A tryptophan, flanked by prolines and an isoleucine, marks the binding site on the U-box domain of Arabidopsis thaliana U-box domain-containing protein 7. An 80-residue minibinder meets this surface with its second and fourth helices. Every structure here is computed, and every binding outcome is inferred from those models rather than measured.

Target sequence: VPPEELRCPISLQLMCDPVIIASGQTYERVCIEKWFSDGHNTCPKTQQQLPHISLTPNNCVKGLIASWCEQNGTQ

Starting binder: SDHAAAEAAMSPEERREYRRLLHIRFYVAEQFMKEGLRNPRLRRRFARLYKRARREAKREPFSERVRELFRELFRILRAQ

Computed backbone of the complex, before any changes:
């Protein structure tokens, strides 16, 4: 089972395209985009109302996921 | 039951976060069902799992079975 930090809080899956939102939490891009698309502006995990809904790639987490997959393969 | 044990092990704040994420997972899954599933076989399987997840979450929201159903739902979305 992958570490929690490498899984999206919404999808519960390893993230293919992890993005950081204004709260500092990381999500799978397509999942958090769906949440924002109806005008929601809160962080799902913390409930923080966000000053903006811009998404920033989380290259650190993306690298950690790639490393975890290389070491573990199929878990 | 594992539902009762899981609920008892959580703080009130953890239970609120869990319920919030549960609601948001349903919302996001529903949006993908509306816009993102073109394969009719996958759409039917997704709809069945979604209905089951709704039933199970109403009865035992804190059970591992509810989380397993969401993992299956989001796995279908990734596979397309």
């Amino acid at each position: 089972v992958p570490p929690e930090e490498l899984r999206c809080p919404i999808s519960l899956q390893l993230m293919c395209d992890p993005v950081i939102i204004a709260s500092g939490q990381t999500y799978e891009r397509v999942c958090i985009e769906k949440w924002f698309s109806d005008g929601h502006n809160t962080c799902p995990k913390t409930q923080q109302q966000l000053p903006h809904i811009s998404l920033t790639p989380n290259n650190c987490v993306k690298g950690l996921i790639a490393s975890w997959c290389e070491q573990n393969g199929t878990q | 039951s594992d539902h009762a044990a899981a609920e008892a092990a959580m703080s009130p704040e953890e239970r609120r976060e869990y319920r919030r994420l549960l609601h948001i997972r349903f919302y996001v899954a529903e949006q993908f069902m509306k816009e993102g599933l073109r394969n009719p076989r996958l759409r039917r399987r997704f709809a069945r799992l979604y209905k089951r997840a709704r039933r199970e979450a109403k009865r035992e929201p804190f059970s591992e079975r509810v989380r397993e159903l969401f993992r299956e739902l989001f796995r279908i979305l990734r596979a397309q």

Each variant edits the working design, the best binder so far.

## Variant 1: R67M and R75Q

On binder helix 4, R67 rests against target L12, while R75 only grazes target Q13. What happens when R67M and R75Q remove both charges?

Prediction: Computed binding holds steady, and neither edit is kept. M67 still covers L12, suggesting that this contact needs no charge.

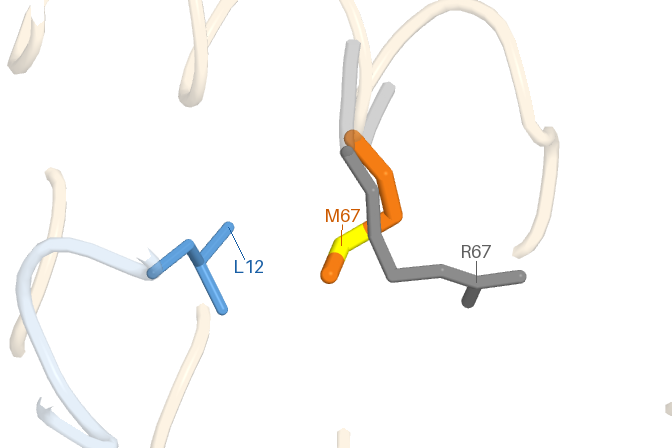
R67M beside target L12, with the old side chain gray, the new one orange and the target blue. In every panel, a dashed line is a polar contact in that particular model; some don't hold up in repeat predictions, and the text doesn't count them.

## Variant 2: R25L

R25, on binder helix 2, hydrogen-bonds to the backbone of target P9 and I10 and lies against I10 and L12. How does the purely hydrophobic R25L compare?

Prediction: Predicted binding is far weaker, so R25 stays. The model finds no reliable placement for the binder, perhaps because leucine lacks arginine's reach and hydrogen-bond donors.

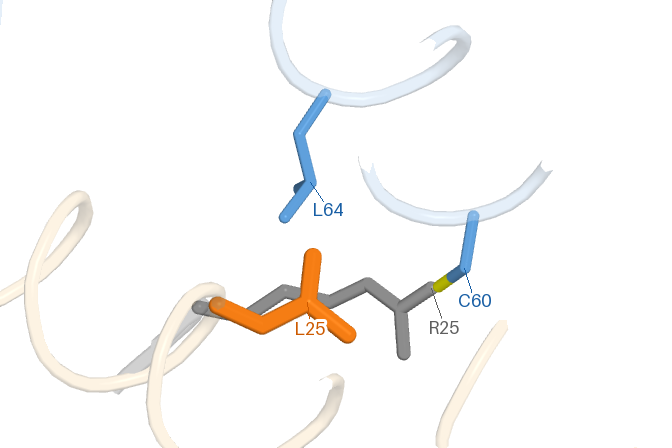
R25L with target C60 and L64, the old binder laid onto the new pose.

## Variant 3: L21I and F74M

Binder L21 touches target P44, and binder F74 covers target I10, S11 and C31. What follows from L21I and F74M together?

Prediction: Predicted binding is essentially unchanged, and both edits are dropped. I21 still meets P44, while M74 lies on target S11 and Q13. Binder R20 loses its hydrogen bonds, which new packing elsewhere may offset.

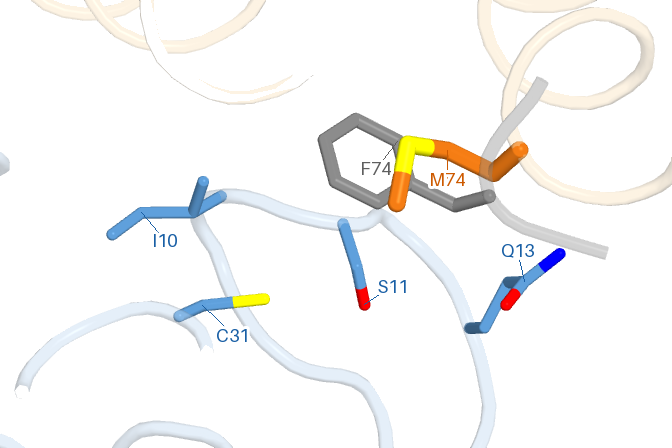
F74M with target I10, S11, Q13 and C31.

## Variant 4: L21K and R25I

L21K puts a charge where the binder meets target P44, and R25I replaces the arginine contacting target P9, I10 and L12. Which way does this pair go?

Prediction: Computed binding goes down sharply, and the working design stands. No dependable bound arrangement emerges. The edits are not separated, but R25L suggests that losing the arginine could be enough.

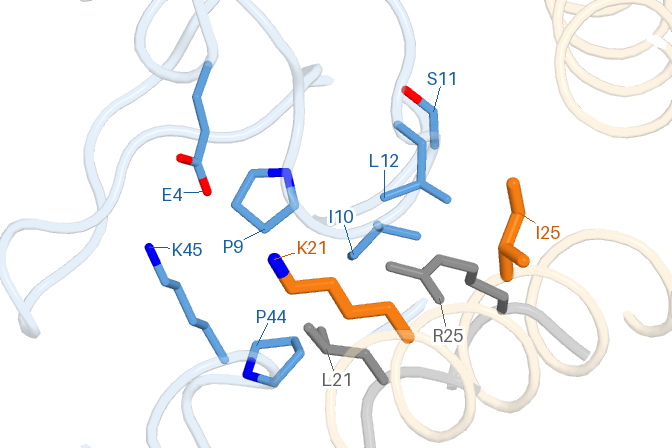
R25I and L21K with target E4, P9, I10, S11, L12, P44 and K45.

## Variant 5: I24P and F32M

On binder helix 2, I24 sits against target I10, W35 and P44, and F32 against target V30 and K34. What do I24P and F32M do?

Prediction: Predicted binding is stronger, and both edits enter the working design. P24 keeps W35 and P44, M32 only skims the target, and binder H23 and V28 now reach W35. A shorter residue at 24 may let the helix settle closer, though neither edit can be credited alone.

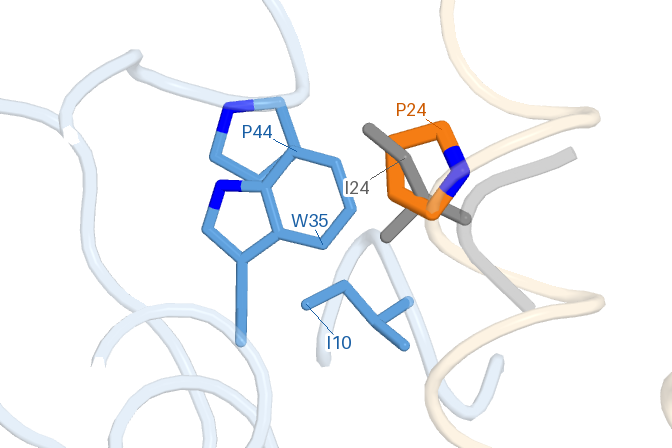
I24P with target I10, W35 and P44.

## Variant 6: E17Q

E17, early in binder helix 2, forms a salt bridge with target K45. What is the effect of neutralizing it with E17Q?

Prediction: The edit is expected to enhance affinity slightly and is carried forward. Q17 still leans on K45. The salt bridge appears dispensable, but the contacts do not explain the gain.

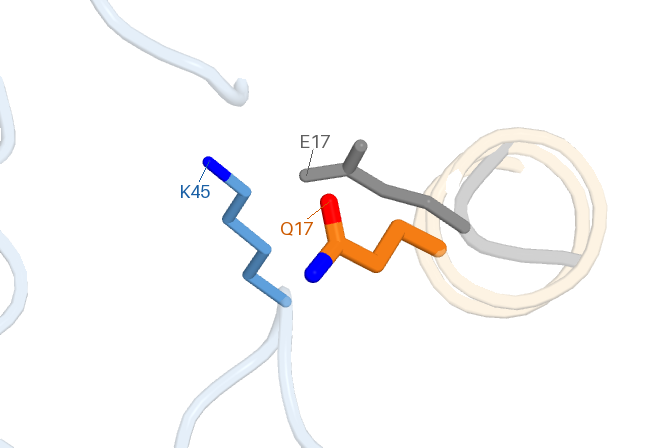
E17Q beside target K45.

## Variant 7: R75A

Binder R75 makes only glancing contact with target Q13. Does trimming it with R75A matter?

Prediction: Predicted binding is slightly reduced, so R75 remains. A75 also grazes Q13, but among several shifts elsewhere, binder R78 loses its hydrogen bond to target L14. Since glutamine is tolerated in variant 1, a longer side chain here may help position its neighbors.

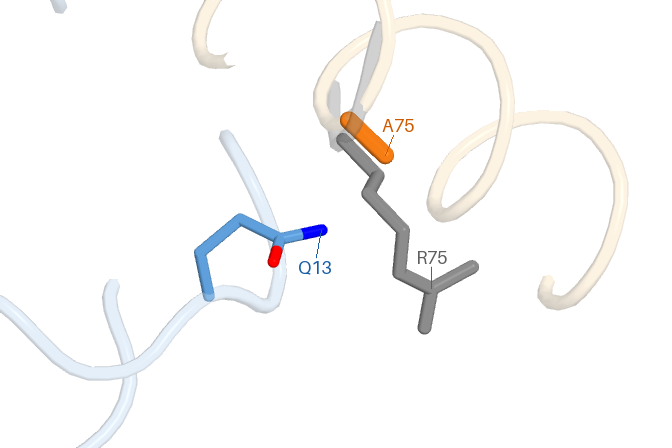
R75A beside target Q13.

## Variant 8: P24A

Binder P24 nestles against target W35 and P44. What does P24A make of that spot?

Prediction: Computed binding goes up, and A24 joins the working design. It touches the same target residues. Alanine probably keeps the close fit while restoring the backbone NH that proline denies a helix.

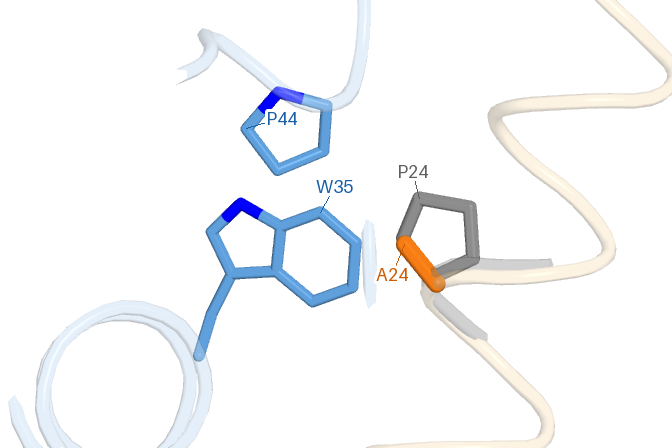
P24A with target W35 and P44.

## Variant 9: Q31E

Q31, on binder helix 2, lies along target K34. How does the negative charge of Q31E play out?

Prediction: Computed binding hardly moves, and Q31 is retained. E31 still touches K34 but also sits near target D38, so attraction and repulsion may cancel.

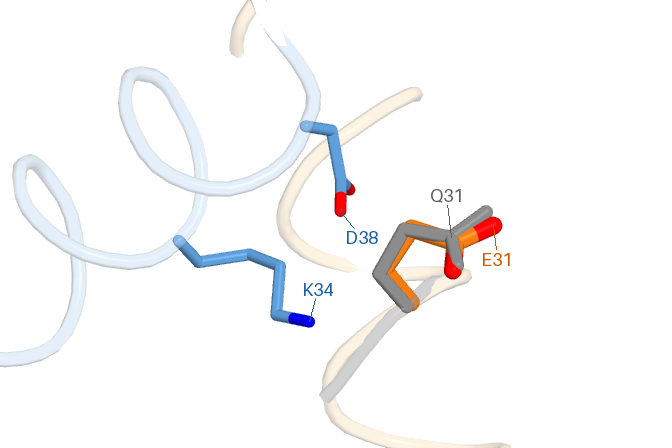
Q31E with target K34 and D38.

## Variant 10: A24M

Binder A24 offers target W35 and P44 just a methyl group. What if A24M supplies a longer hydrophobic side chain?

Prediction: This edit is expected to reduce affinity greatly, so A24 stays. M24 meets the same partners, but binder H23 and V28 lose W35, and V28 also leaves target K34. The extra bulk seems to prop the helix away.

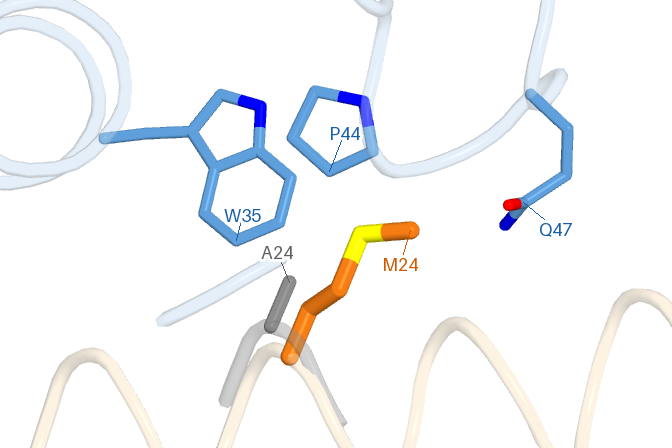
A24M with target W35, P44 and Q47.

## Variant 11: Q31W

Back where binder Q31 meets target K34, what comes of the large aromatic ring of Q31W?

Prediction: Predicted binding is much weaker, and the edit is discarded. W31 scarcely reaches K34, while binder R67 and R78 lose their packing against target L12 and Q13. The ring may disturb how the whole binder sits.

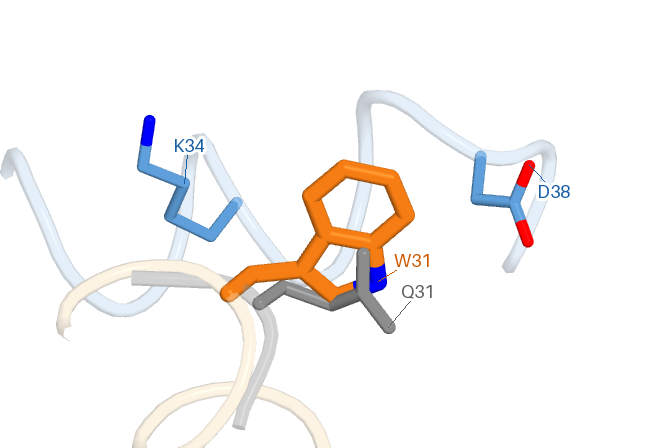
Q31W with target K34 and D38.

## Variant 12: R25W

Binder R25 now hydrogen-bonds to the backbone of target P9 and rests on I10 and L12. How does R25W, which offers a ring NH, fare?

Prediction: Computed binding goes down steeply, and R25 is kept. Yet W25 bonds to the backbone of P9 and I10 and still covers I10 and L12, so its own contacts do not explain the drop. Binder H23 loses target W35 and binder A24 loses target P44, hinting that the rigid ring displaces the helix.

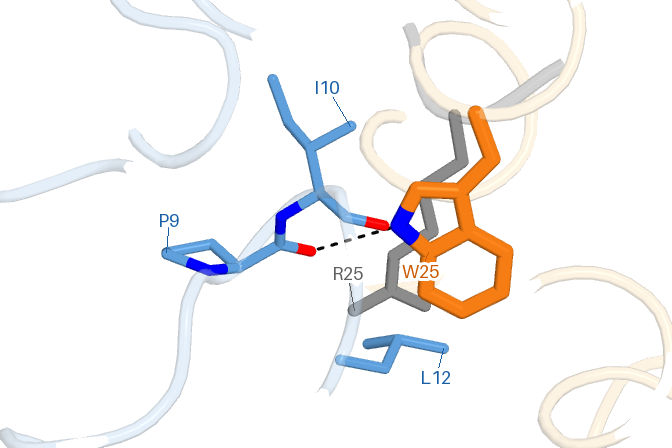
R25W with target P9, I10 and L12.

## Variant 13: Q17L

In the working design, binder Q17 makes a backbone hydrogen bond to target Q47. Does Q17L change the picture?

Prediction: Predicted binding is about the same, so Q17 stays. L17 lies against Q47 instead, and this position apparently accepts either kind of contact.

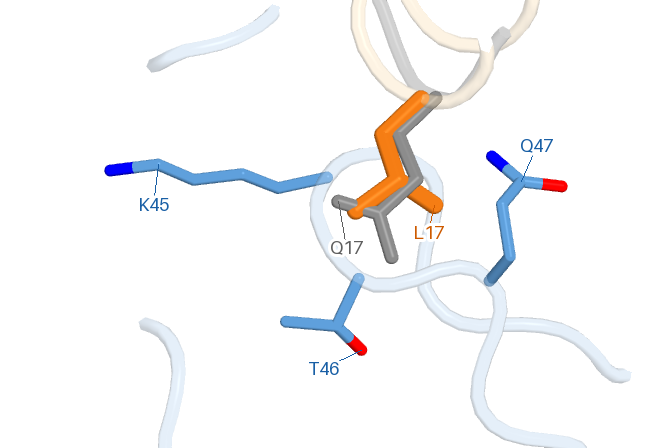
Q17L with target K45, T46 and Q47.

## Variant 14: A47E

A47, on binder helix 3, has no lasting contact with the target. What does adding a charge through A47E do?

Prediction: Computed binding stays level, and the edit is not adopted. E47 finds no steady partner either, presumably because it lies outside the interface.

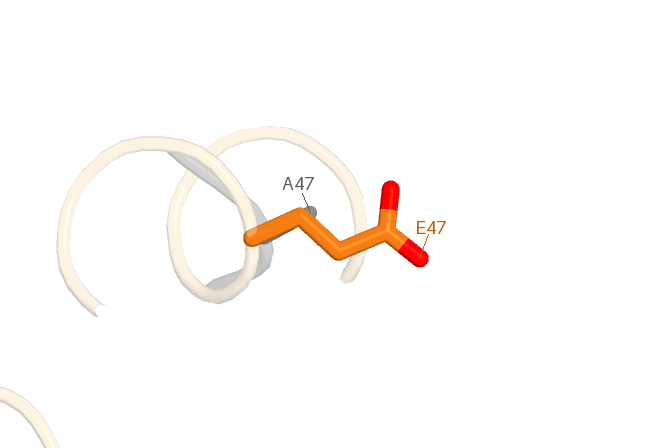
A47E, with no target residue near enough to draw.

## Variant 15: Y27H

Y27, on binder helix 2, contacts target W35, D38 and H40 and hydrogen-bonds to D38. What about the smaller ring of Y27H?

Prediction: Predicted binding is practically unchanged, and Y27 remains. H27 reproduces both the packing and the hydrogen bond, so either polar ring seems to serve.

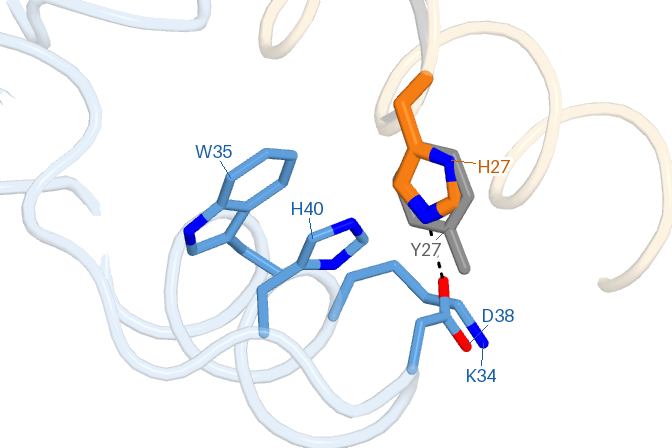
Y27H with target K34, W35, D38 and H40.

## What this target wants

The best design is variant 8, which carries E17Q, I24A and F32M relative to the start and has far stronger predicted binding.

Final binder: SDHAAAEAAMSPEERRQYRRLLHARFYVAEQMMKEGLRNPRLRRRFARLYKRARREAKREPFSERVRELFRELFRILRAQ

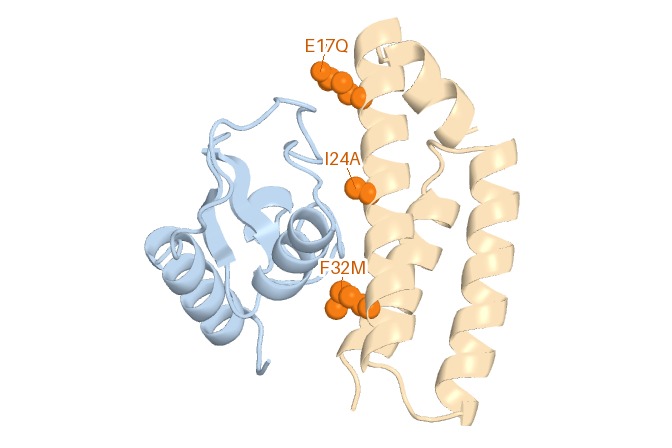
The final complex, with the target pale blue, the binder pale orange and side chains that differ from the start as orange spheres.

The predictions favor a binder whose helix 2 lies close against target I10, W35 and P44. That calls for a small residue at binder position 24, with alanine the best tried, surrounded by the packing of L21, H23 and V28. They favor arginine at 25, reaching the backbone of target P9, and accept tyrosine or histidine at 27, bonding to target D38. Glutamine or glutamate suits position 31, while neutral glutamine or leucine suits 17.

On helix 4, binder R67, R71 and F74 cover the target loop from I10 to Q13, and methionine is tolerated at 67 and 74 in paired edits. Binder E35 and R78 form modelled salt bridges with target K34 and E28, respectively, though no variant tests them.

The predictions argue most against bulk at binder positions 24 and 31 and against hydrophobic or aromatic replacements for R25. On this surface, they favor side chains that leave their neighbors room to reach the target.